# A minibinder for a DUF4240 domain-containing protein

The target was a DUF4240 domain-containing protein from Rhodobacterales.

Target sequence: MEPLADDKFWKSIGLIEGTGWSDAKTDLAPLVYFLSKQTDNTIFSFEEALSRKVHALDTRKHYRRMCGFFPGQADTFLYKRLAVVAQGERVFEAILTSPKRYMRWPTDWLEQLLYTAREAYELKHGTEMPFSATVSVESFENESGWRS

Starting binder sequence: SGNMTRAEVVAKAREYIRLRRAAEGDTDEEDIDIGVEQMESMIYSPDPALSDIVADTLRATLANPKASPRAKELAQDLLDFILANR

A model of the two together, with the target as the first chain:
């Protein structure tokens, strides 16, 4: 599956409302609704793009800045990577290229972004989304990011 | 035994992490601070799975012939604390 083009992906991310002080369901509702009105291919290509961006942040240097030295905070790392993507293109690119630019904030994780394409598909069709991204979002699976 | 105060645990954790990071060629103080915060949180977590991960890492240091005597001493002190307070 080809990922959603970056300009369209980041425009979609721009629909996330809130300042990090409201609940995640409310913040993500505009994005979920927008995706539910798109073609199935757009929903799948959004999921692919999201997965690739989250995967790109899966490196030892990013983990050290977001979580620390010890393994085992796999879910925390995933949810913090999702929160970085939710901050938009400028923040994502800055942190991708320089992990030391990551700064903690009170609501610095966003698990629910992970489910938005699935929720949009289920809202549109009433059935489970029949698509999985070609790269893993799971922590520690980006081999080049964890090499030596 | 497990007599250390939380401040003493944190101080030993900091020295341990500094030694581990130096062995990897990385002495960034902010990264050390983050690692200490993580270690403290995992040691004092109500979830025993988290302190078990720290214990396993400390055991690996004790078993590592390349680890310095000071790193092994810190690892043993911290491991003893975790096991006594589990």
């Amino acid at each position: 599956m080809e990922p959603l083009a970056d300009d369209k992906f980041w425009k979609s991310i721009g629909l996330i409302e809130g300042t990090g002080w409201s609940d995640a369901k409310t913040d993500l509702a505009p994005l979920v609704y927008f995706l539910s009105k798109q073609t199935d291919n757009t929903i799948f290509s959004f999921e692919e793009a999201l997965s690739r961006k989250v995967h790109a942040l899966d490196t030892r240097k990013h983990y050290r800045r977001m979580c620390g030295f010890f393994p085992g905070q796999a879910d925390t790392f995933l949810y913090k990577r999702l929160a970085v993507v939710a901050q938009g293109e400028r923040v994502f690119e800055a942190i991708l290229t320089s992990p030391k630019r990551y700064m903690r904030w009170p609501t610095d994780w966003l698990e629910q972004l992970l489910y938005t394409a699935r929720e949009a598909y289920e809202l549109k069709h009433g059935t489970e989304m029949p698509f999985s991204a070609t790269v893993s979002v799971e922590s520690f699976e980006n081999e080049s990011g964890w090499r030596s | 035994s497990g007599n250390m105060t939380r401040a003493e645990v944190v101080a030993k954790a900091r020295e341990y992490i500094r030694l581990r990071r130096a062995a990897e060629g990385d002495t960034d103080e902010e990264d050390i601070d983050i690692g200490v915060e993580q270690m403290e949180s995992m040691i004092y977590s109500p979830d025993p799975a988290l302190s078990d991960i720290v214990a396993d890492t400390l055991r690996a240091t004790l078993a590592n012939p390349k680890a310095s005597p000071r790193a092994k001493e810190l690892a043993q002190d911290l491991l003893d604390f975790i096991l006594a307070n589990r």

All structures and effects on binding here were computed, so they are plausible estimates rather than measurements.

## Around the target's F70 and P71

The first candidate, Q38->E in the binder's helix 2, was predicted to diminish binding sharply. Q38 had hydrogen-bonded to the target's Y63 and Q73 and to the backbone of F69 and F70, while lying against G68, F70 and Q73. With glutamate, no reliable complex emerged. Glutamine both donates and accepts hydrogen bonds, whereas charged glutamate only accepts them and is costly to bury, which may have mattered here.

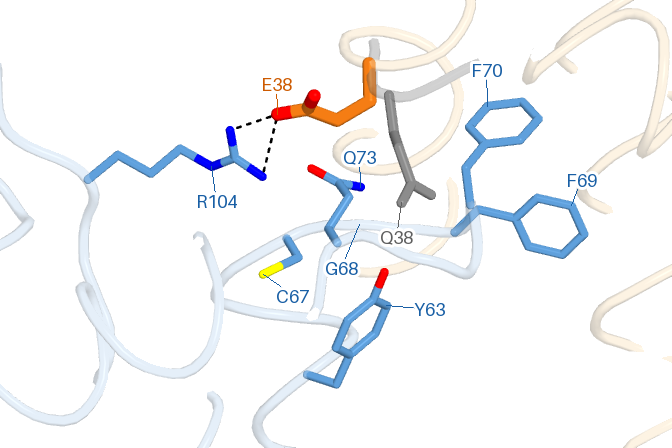
Q38->E near the target's Y63, F69, F70 and Q73, with the old side chain gray, the new one orange and target residues blue. Each close-up shows one of several predicted models, with close polar atoms joined by dashes; only those that persist from model to model count as bonds in the text.

M42->K, further along helix 2, was expected to reduce affinity greatly. Methionine had rested on the target's F70, and the lysine variant could not be placed with confidence. A charged amine was probably a poor neighbor for that nonpolar ring.

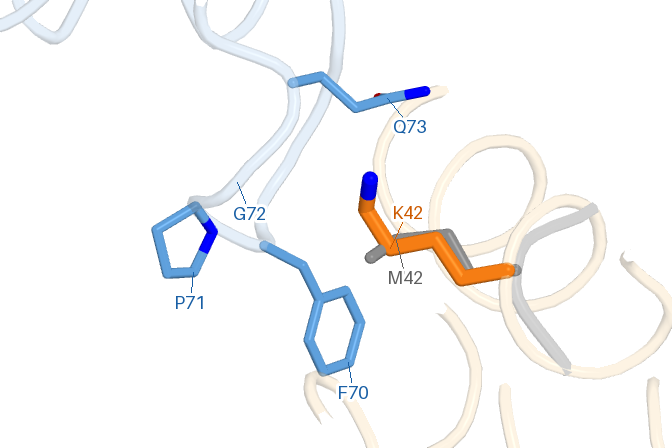
M42->K overlaid on the earlier pose, with the target's F70, P71, G72 and Q73.

In helix 3, I53->V was predicted to be neutral. Valine touched the target's P71 as isoleucine had, so the extra carbon seemed dispensable. The starting design remained the running best.

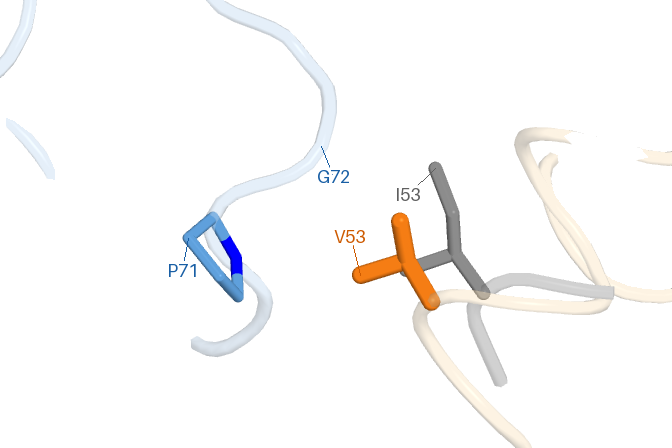
I53->V beside the target's P71 and G72.

## Near the target's R64 and R65

The candidate with I34->E in helix 2 was predicted to bind far more weakly. Isoleucine had leaned on the target's R65, and without it the binding mode became uncertain. Although glutamate can pair with arginine, this position apparently needed nonpolar contact more than an opposite charge.

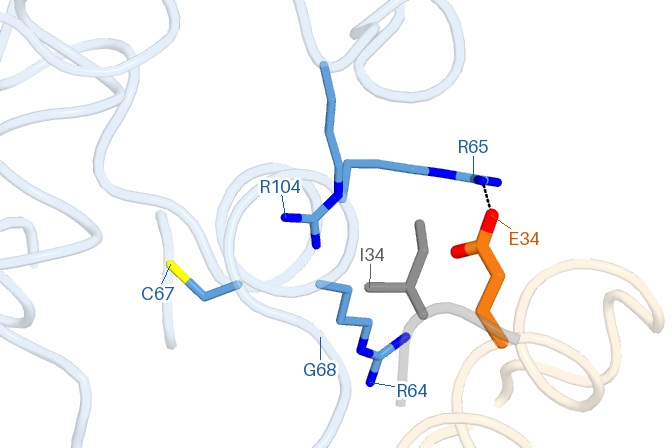
I34->E among the target's R64, R65, C67, G68 and R104.

D26->E, in the loop after helix 1, was expected to leave affinity about unchanged and was not kept. Aspartate had only grazed the target's R64, and glutamate made no lasting contact, so there was seemingly little to lose.

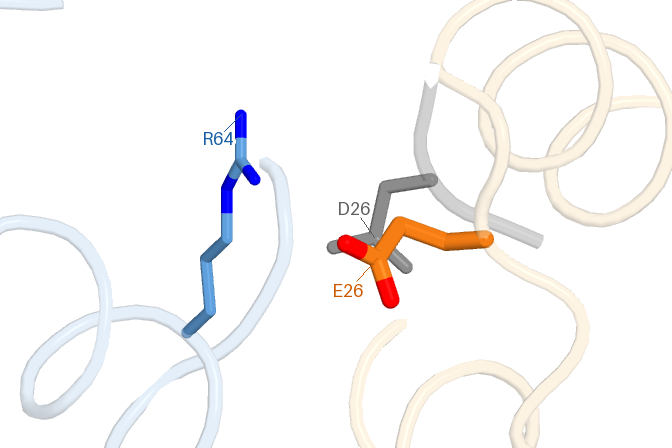
D26->E with the target's R64.

## Facing the target's F69 and F70

Q38->F was predicted to be strongly deleterious. No dependable structure of the complex was obtained. Phenylalanine could make none of glutamine's side-chain hydrogen bonds to the target, and its bulk may also have crowded the G68 to F70 stretch.

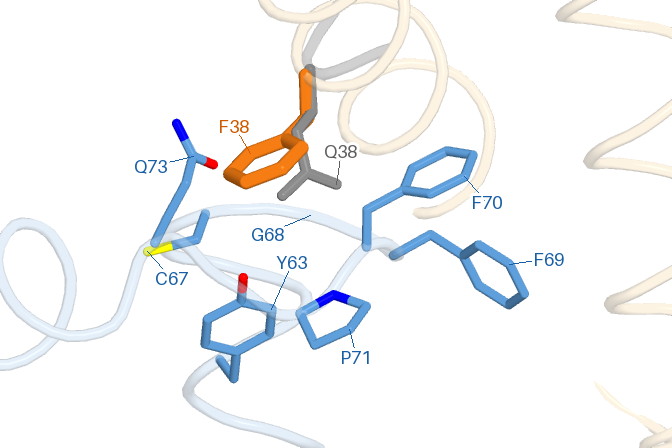
Q38->F overlaid on the earlier pose, near the target's Y63, G68, F69, F70 and Q73.

For Y16->F in helix 1, the prediction was much weaker binding. Tyrosine had merely brushed the target's F70, yet removing its hydroxyl left the complex poorly defined. The contacts did not explain this.

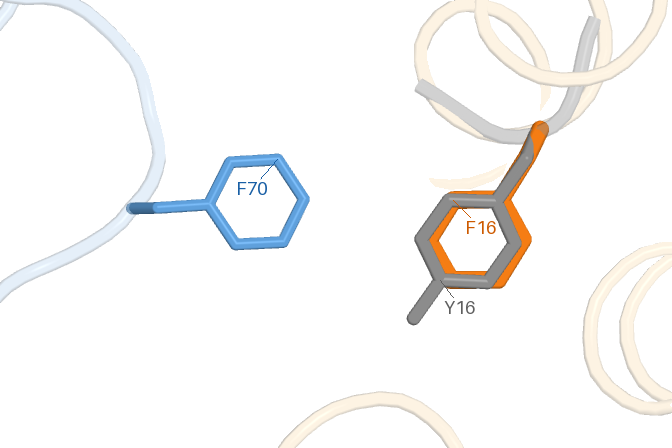
Y16->F overlaid on the earlier pose, with the target's F70.

V54->W in helix 3 was expected to reduce affinity severely. Valine had sat against the target's F70, while the tryptophan variant had no convincing docked arrangement. The large indole may have filled the space that F70 needed.

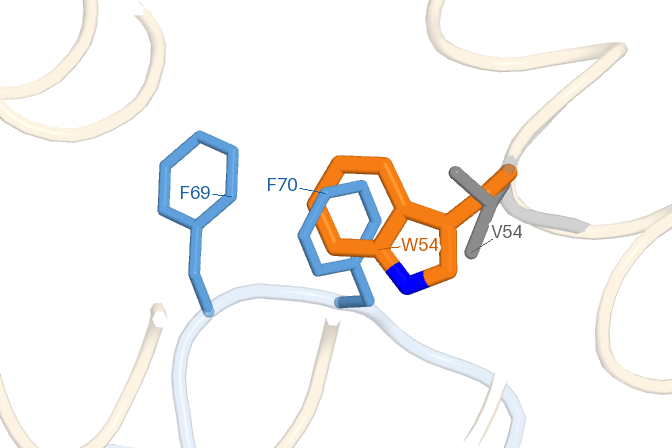
V54->W overlaid on the earlier pose, with the target's F69 and F70.

The helix 1 mutation R20->K was predicted to diminish binding greatly. Arginine had lain against the target's F69, and with lysine the binder's placement was unreliable. Since the charge was preserved, arginine's reach or its flat guanidinium group may have been what counted.

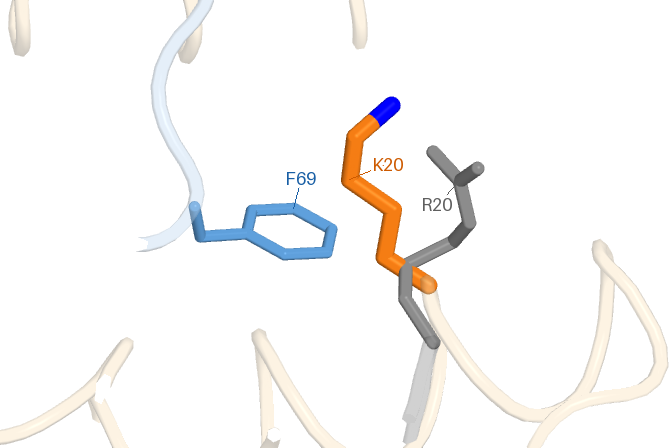
R20->K beside the target's F69.

## Opposite the target's R104 and R64

With E37->R in helix 2, the binder was predicted to bind far more weakly. Glutamate had formed a salt bridge with the target's R104, and reversing the charge gave no trustworthy complex. The mutation removed an attraction and probably added repulsion.

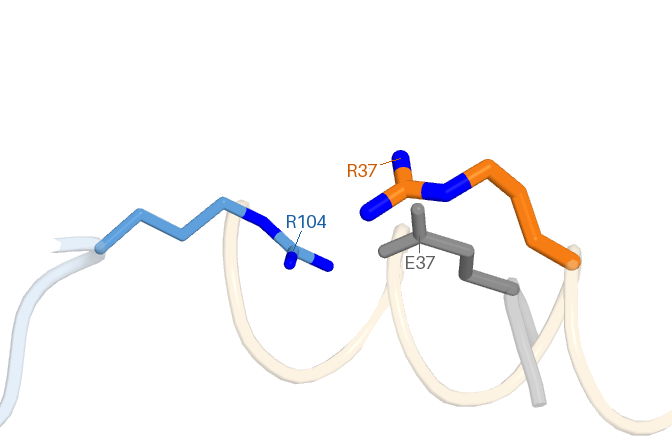
E37->R opposite the target's R104.

R21->K in helix 1 was predicted to be highly deleterious. R21 had touched the target's F69 while sitting near the like charge of its R64. The lysine variant did not settle into a clear position, perhaps because it kept the repulsion while giving up a flat surface for F69.

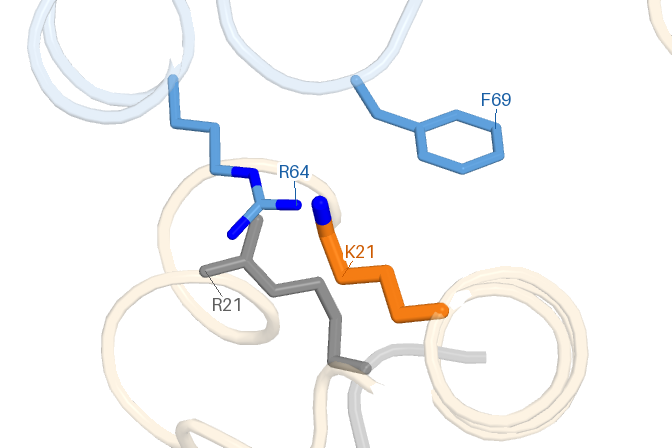
R21->K with the target's R64 and F69.

E37->V was expected to reduce affinity steeply. The complex was again uncertain. Valine could neither pair with the target's R104 nor repel it, suggesting that losing the acid was damaging in itself. The running best was still the starting design.

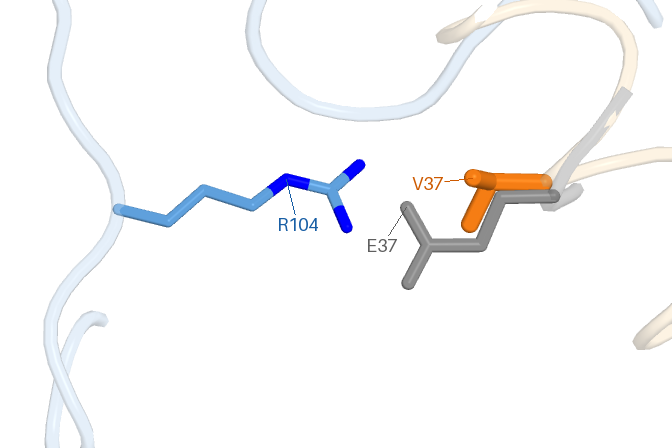
E37->V overlaid on the earlier pose, opposite the target's R104.

R21->Y was predicted to boost binding greatly and became the running best. Tyrosine kept the contact with the target's F69 and also lay against R64, where arginine had presented a like charge. Considered alongside the lysine variant, this suggested that a flat, uncharged side chain suited the site, as an aromatic ring can nestle against both phenylalanine and arginine.

Elsewhere, the binder's Y16 met the target's F69, and its E24 and D26 formed salt bridges with the target's R60 and K61, respectively. The binder's I17 lost touch with the target's F70, and its Q38 with the target's Q73.

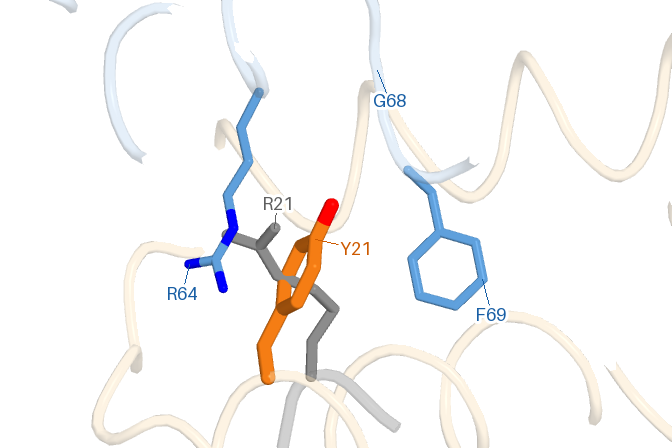
R21->Y with the target's R64, G68 and F69.

## Along the target's R65 to Q73

On the running best, now carrying Y21, Q38->E was predicted to be neutral and was not adopted. Here glutamine had hydrogen-bonded to the backbone of the target's C67 and F69 and touched G68 and F70. Glutamate bonded to the backbone of F69 and F70 and to Q73, keeping the F70 contact but not the one with G68. The binder's D26 and D31 lost their salt bridges with the target's K61. Y21 may have anchored the complex well enough to accommodate a mutation that the starting design could not.

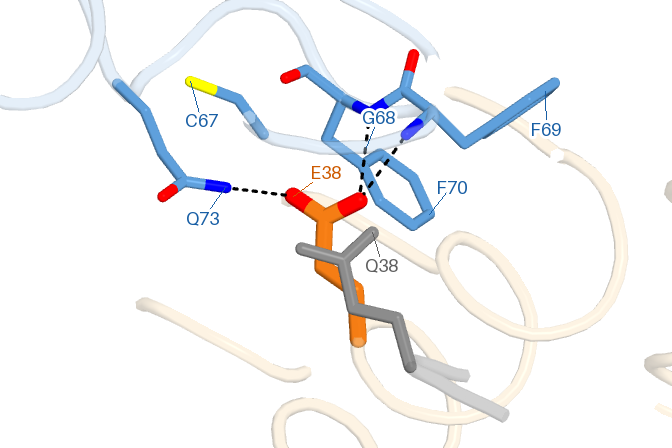
Q38->E in the Y21 design, with the target's C67, G68, F69, F70 and Q73.

E30->H in helix 2 was expected to enhance affinity, and it joined Y21 in the running best. Glutamate had touched the target's R65 and formed a salt bridge with it. Histidine gave up the bridge but rested on both R65 and the target's M103. The broader contact from its ring may have outweighed the lost charge, especially with the binder's D28 and D31 available to pair with R65.

The binder's I17 also returned to the target's F70, its Y21 hydrogen-bonded to the backbone of F69, and its D28 settled against K100. The binder's Y16, E24 and D26 lost their respective contacts with the target's F69, R60 and K61.

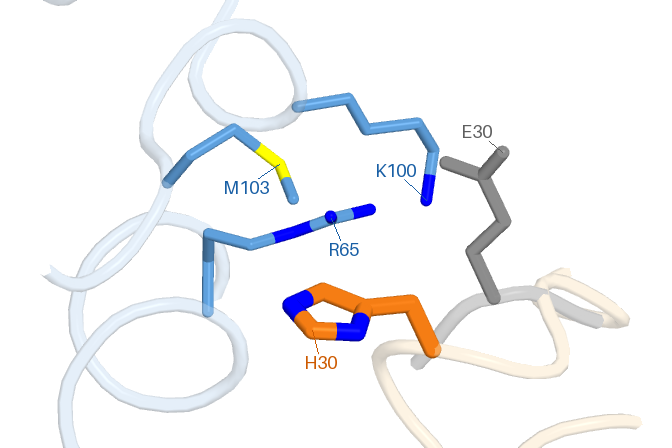
E30->H with the target's R65, K100 and M103.

With Y21 and H30 in place, Q38->E was predicted to diminish binding, so glutamine stayed. Glutamate preserved the hydrogen bonds to the target's Q73 and the backbone of F69 and F70, along with the packing on G68 and F70. It lost the bond to Y63 and the close fit against Q73. The binder's Y16 regained the target's F69, but its I17, I34 and I53 parted from the target's F70, C67 and P71, respectively. Glutamate thus seemed an incomplete substitute whose cost depended on the surrounding design.

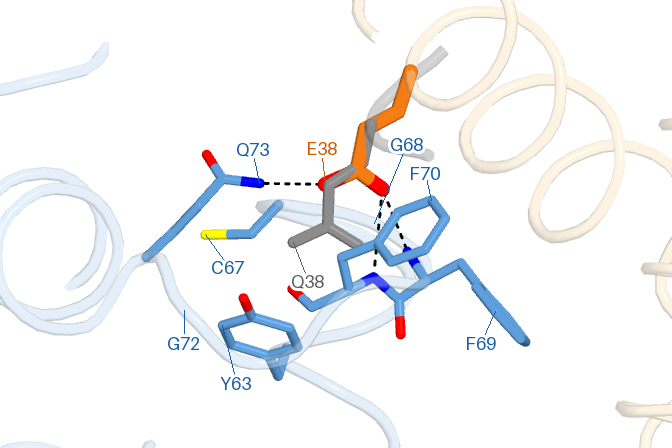
Q38->E in the Y21 and H30 design, with the target's Y63, G68, F69, F70 and Q73.

The candidate adding R20->A to the running best was predicted to bind much more weakly. Alanine still touched the target's F69, as arginine had, although the binder's I34 lost contact with the target's R104. These small shifts did not account for so large an effect. Together with the lysine variant, the result hinted that arginine's size and shape mattered.

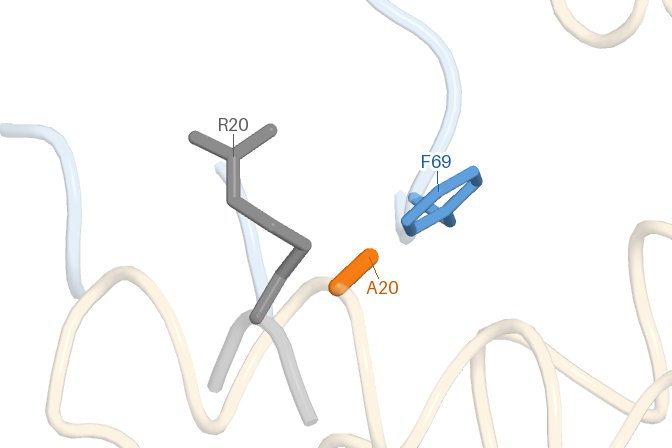
R20->A beside the target's F69.

## The whole interface

The best design overall carried R21->Y + E30->H. It was predicted to bind far more tightly than the starting design, with a confidently modelled interface.

Final binder sequence: SGNMTRAEVVAKAREYIRLRYAAEGDTDEHDIDIGVEQMESMIYSPDPALSDIVADTLRATLANPKASPRAKELAQDLLDFILANR

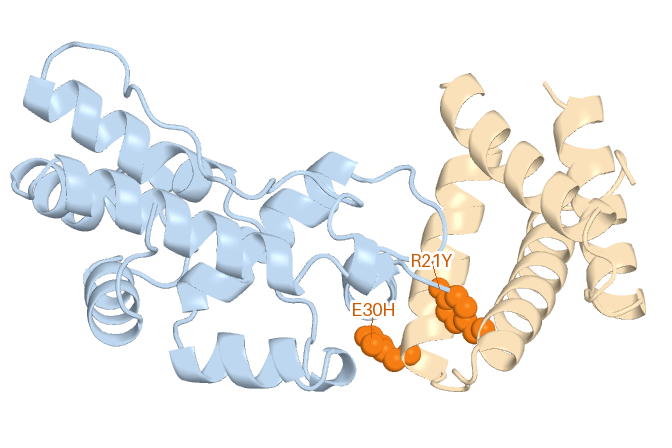
The final complex, with the target pale blue, the binder pale orange and the side chains that differ from the start as orange spheres.

The predictions favored a nonpolar cradle for the target's F70, built from the binder's I17, M39, M42, V54 and T57, with isoleucine or valine at binder position 53 against the target's P71. Beside the target's F69, they favored the binder's R20 and an uncharged aromatic at position 21, where tyrosine also met the target's R64. Glutamine was the most dependable choice at binder position 38, hydrogen-bonding to the target's Y63, Q73 and loop backbone.

The target's basic residues were matched by binder acids: E24 and D26 for R64, D28 and D31 for R65, D28 for K100, and E37 for R104. Opposite charge was not preferred everywhere, however. Near the target's R65, the predictions favored isoleucine at binder position 34 and histidine at 30 over glutamate.

In the binder, they argued against a positive charge at 21 or 42, much greater bulk at 38 or 54, and loss of the acid at 37. Even the conservative-looking Y16->F and R20->K were expected to cost substantial affinity.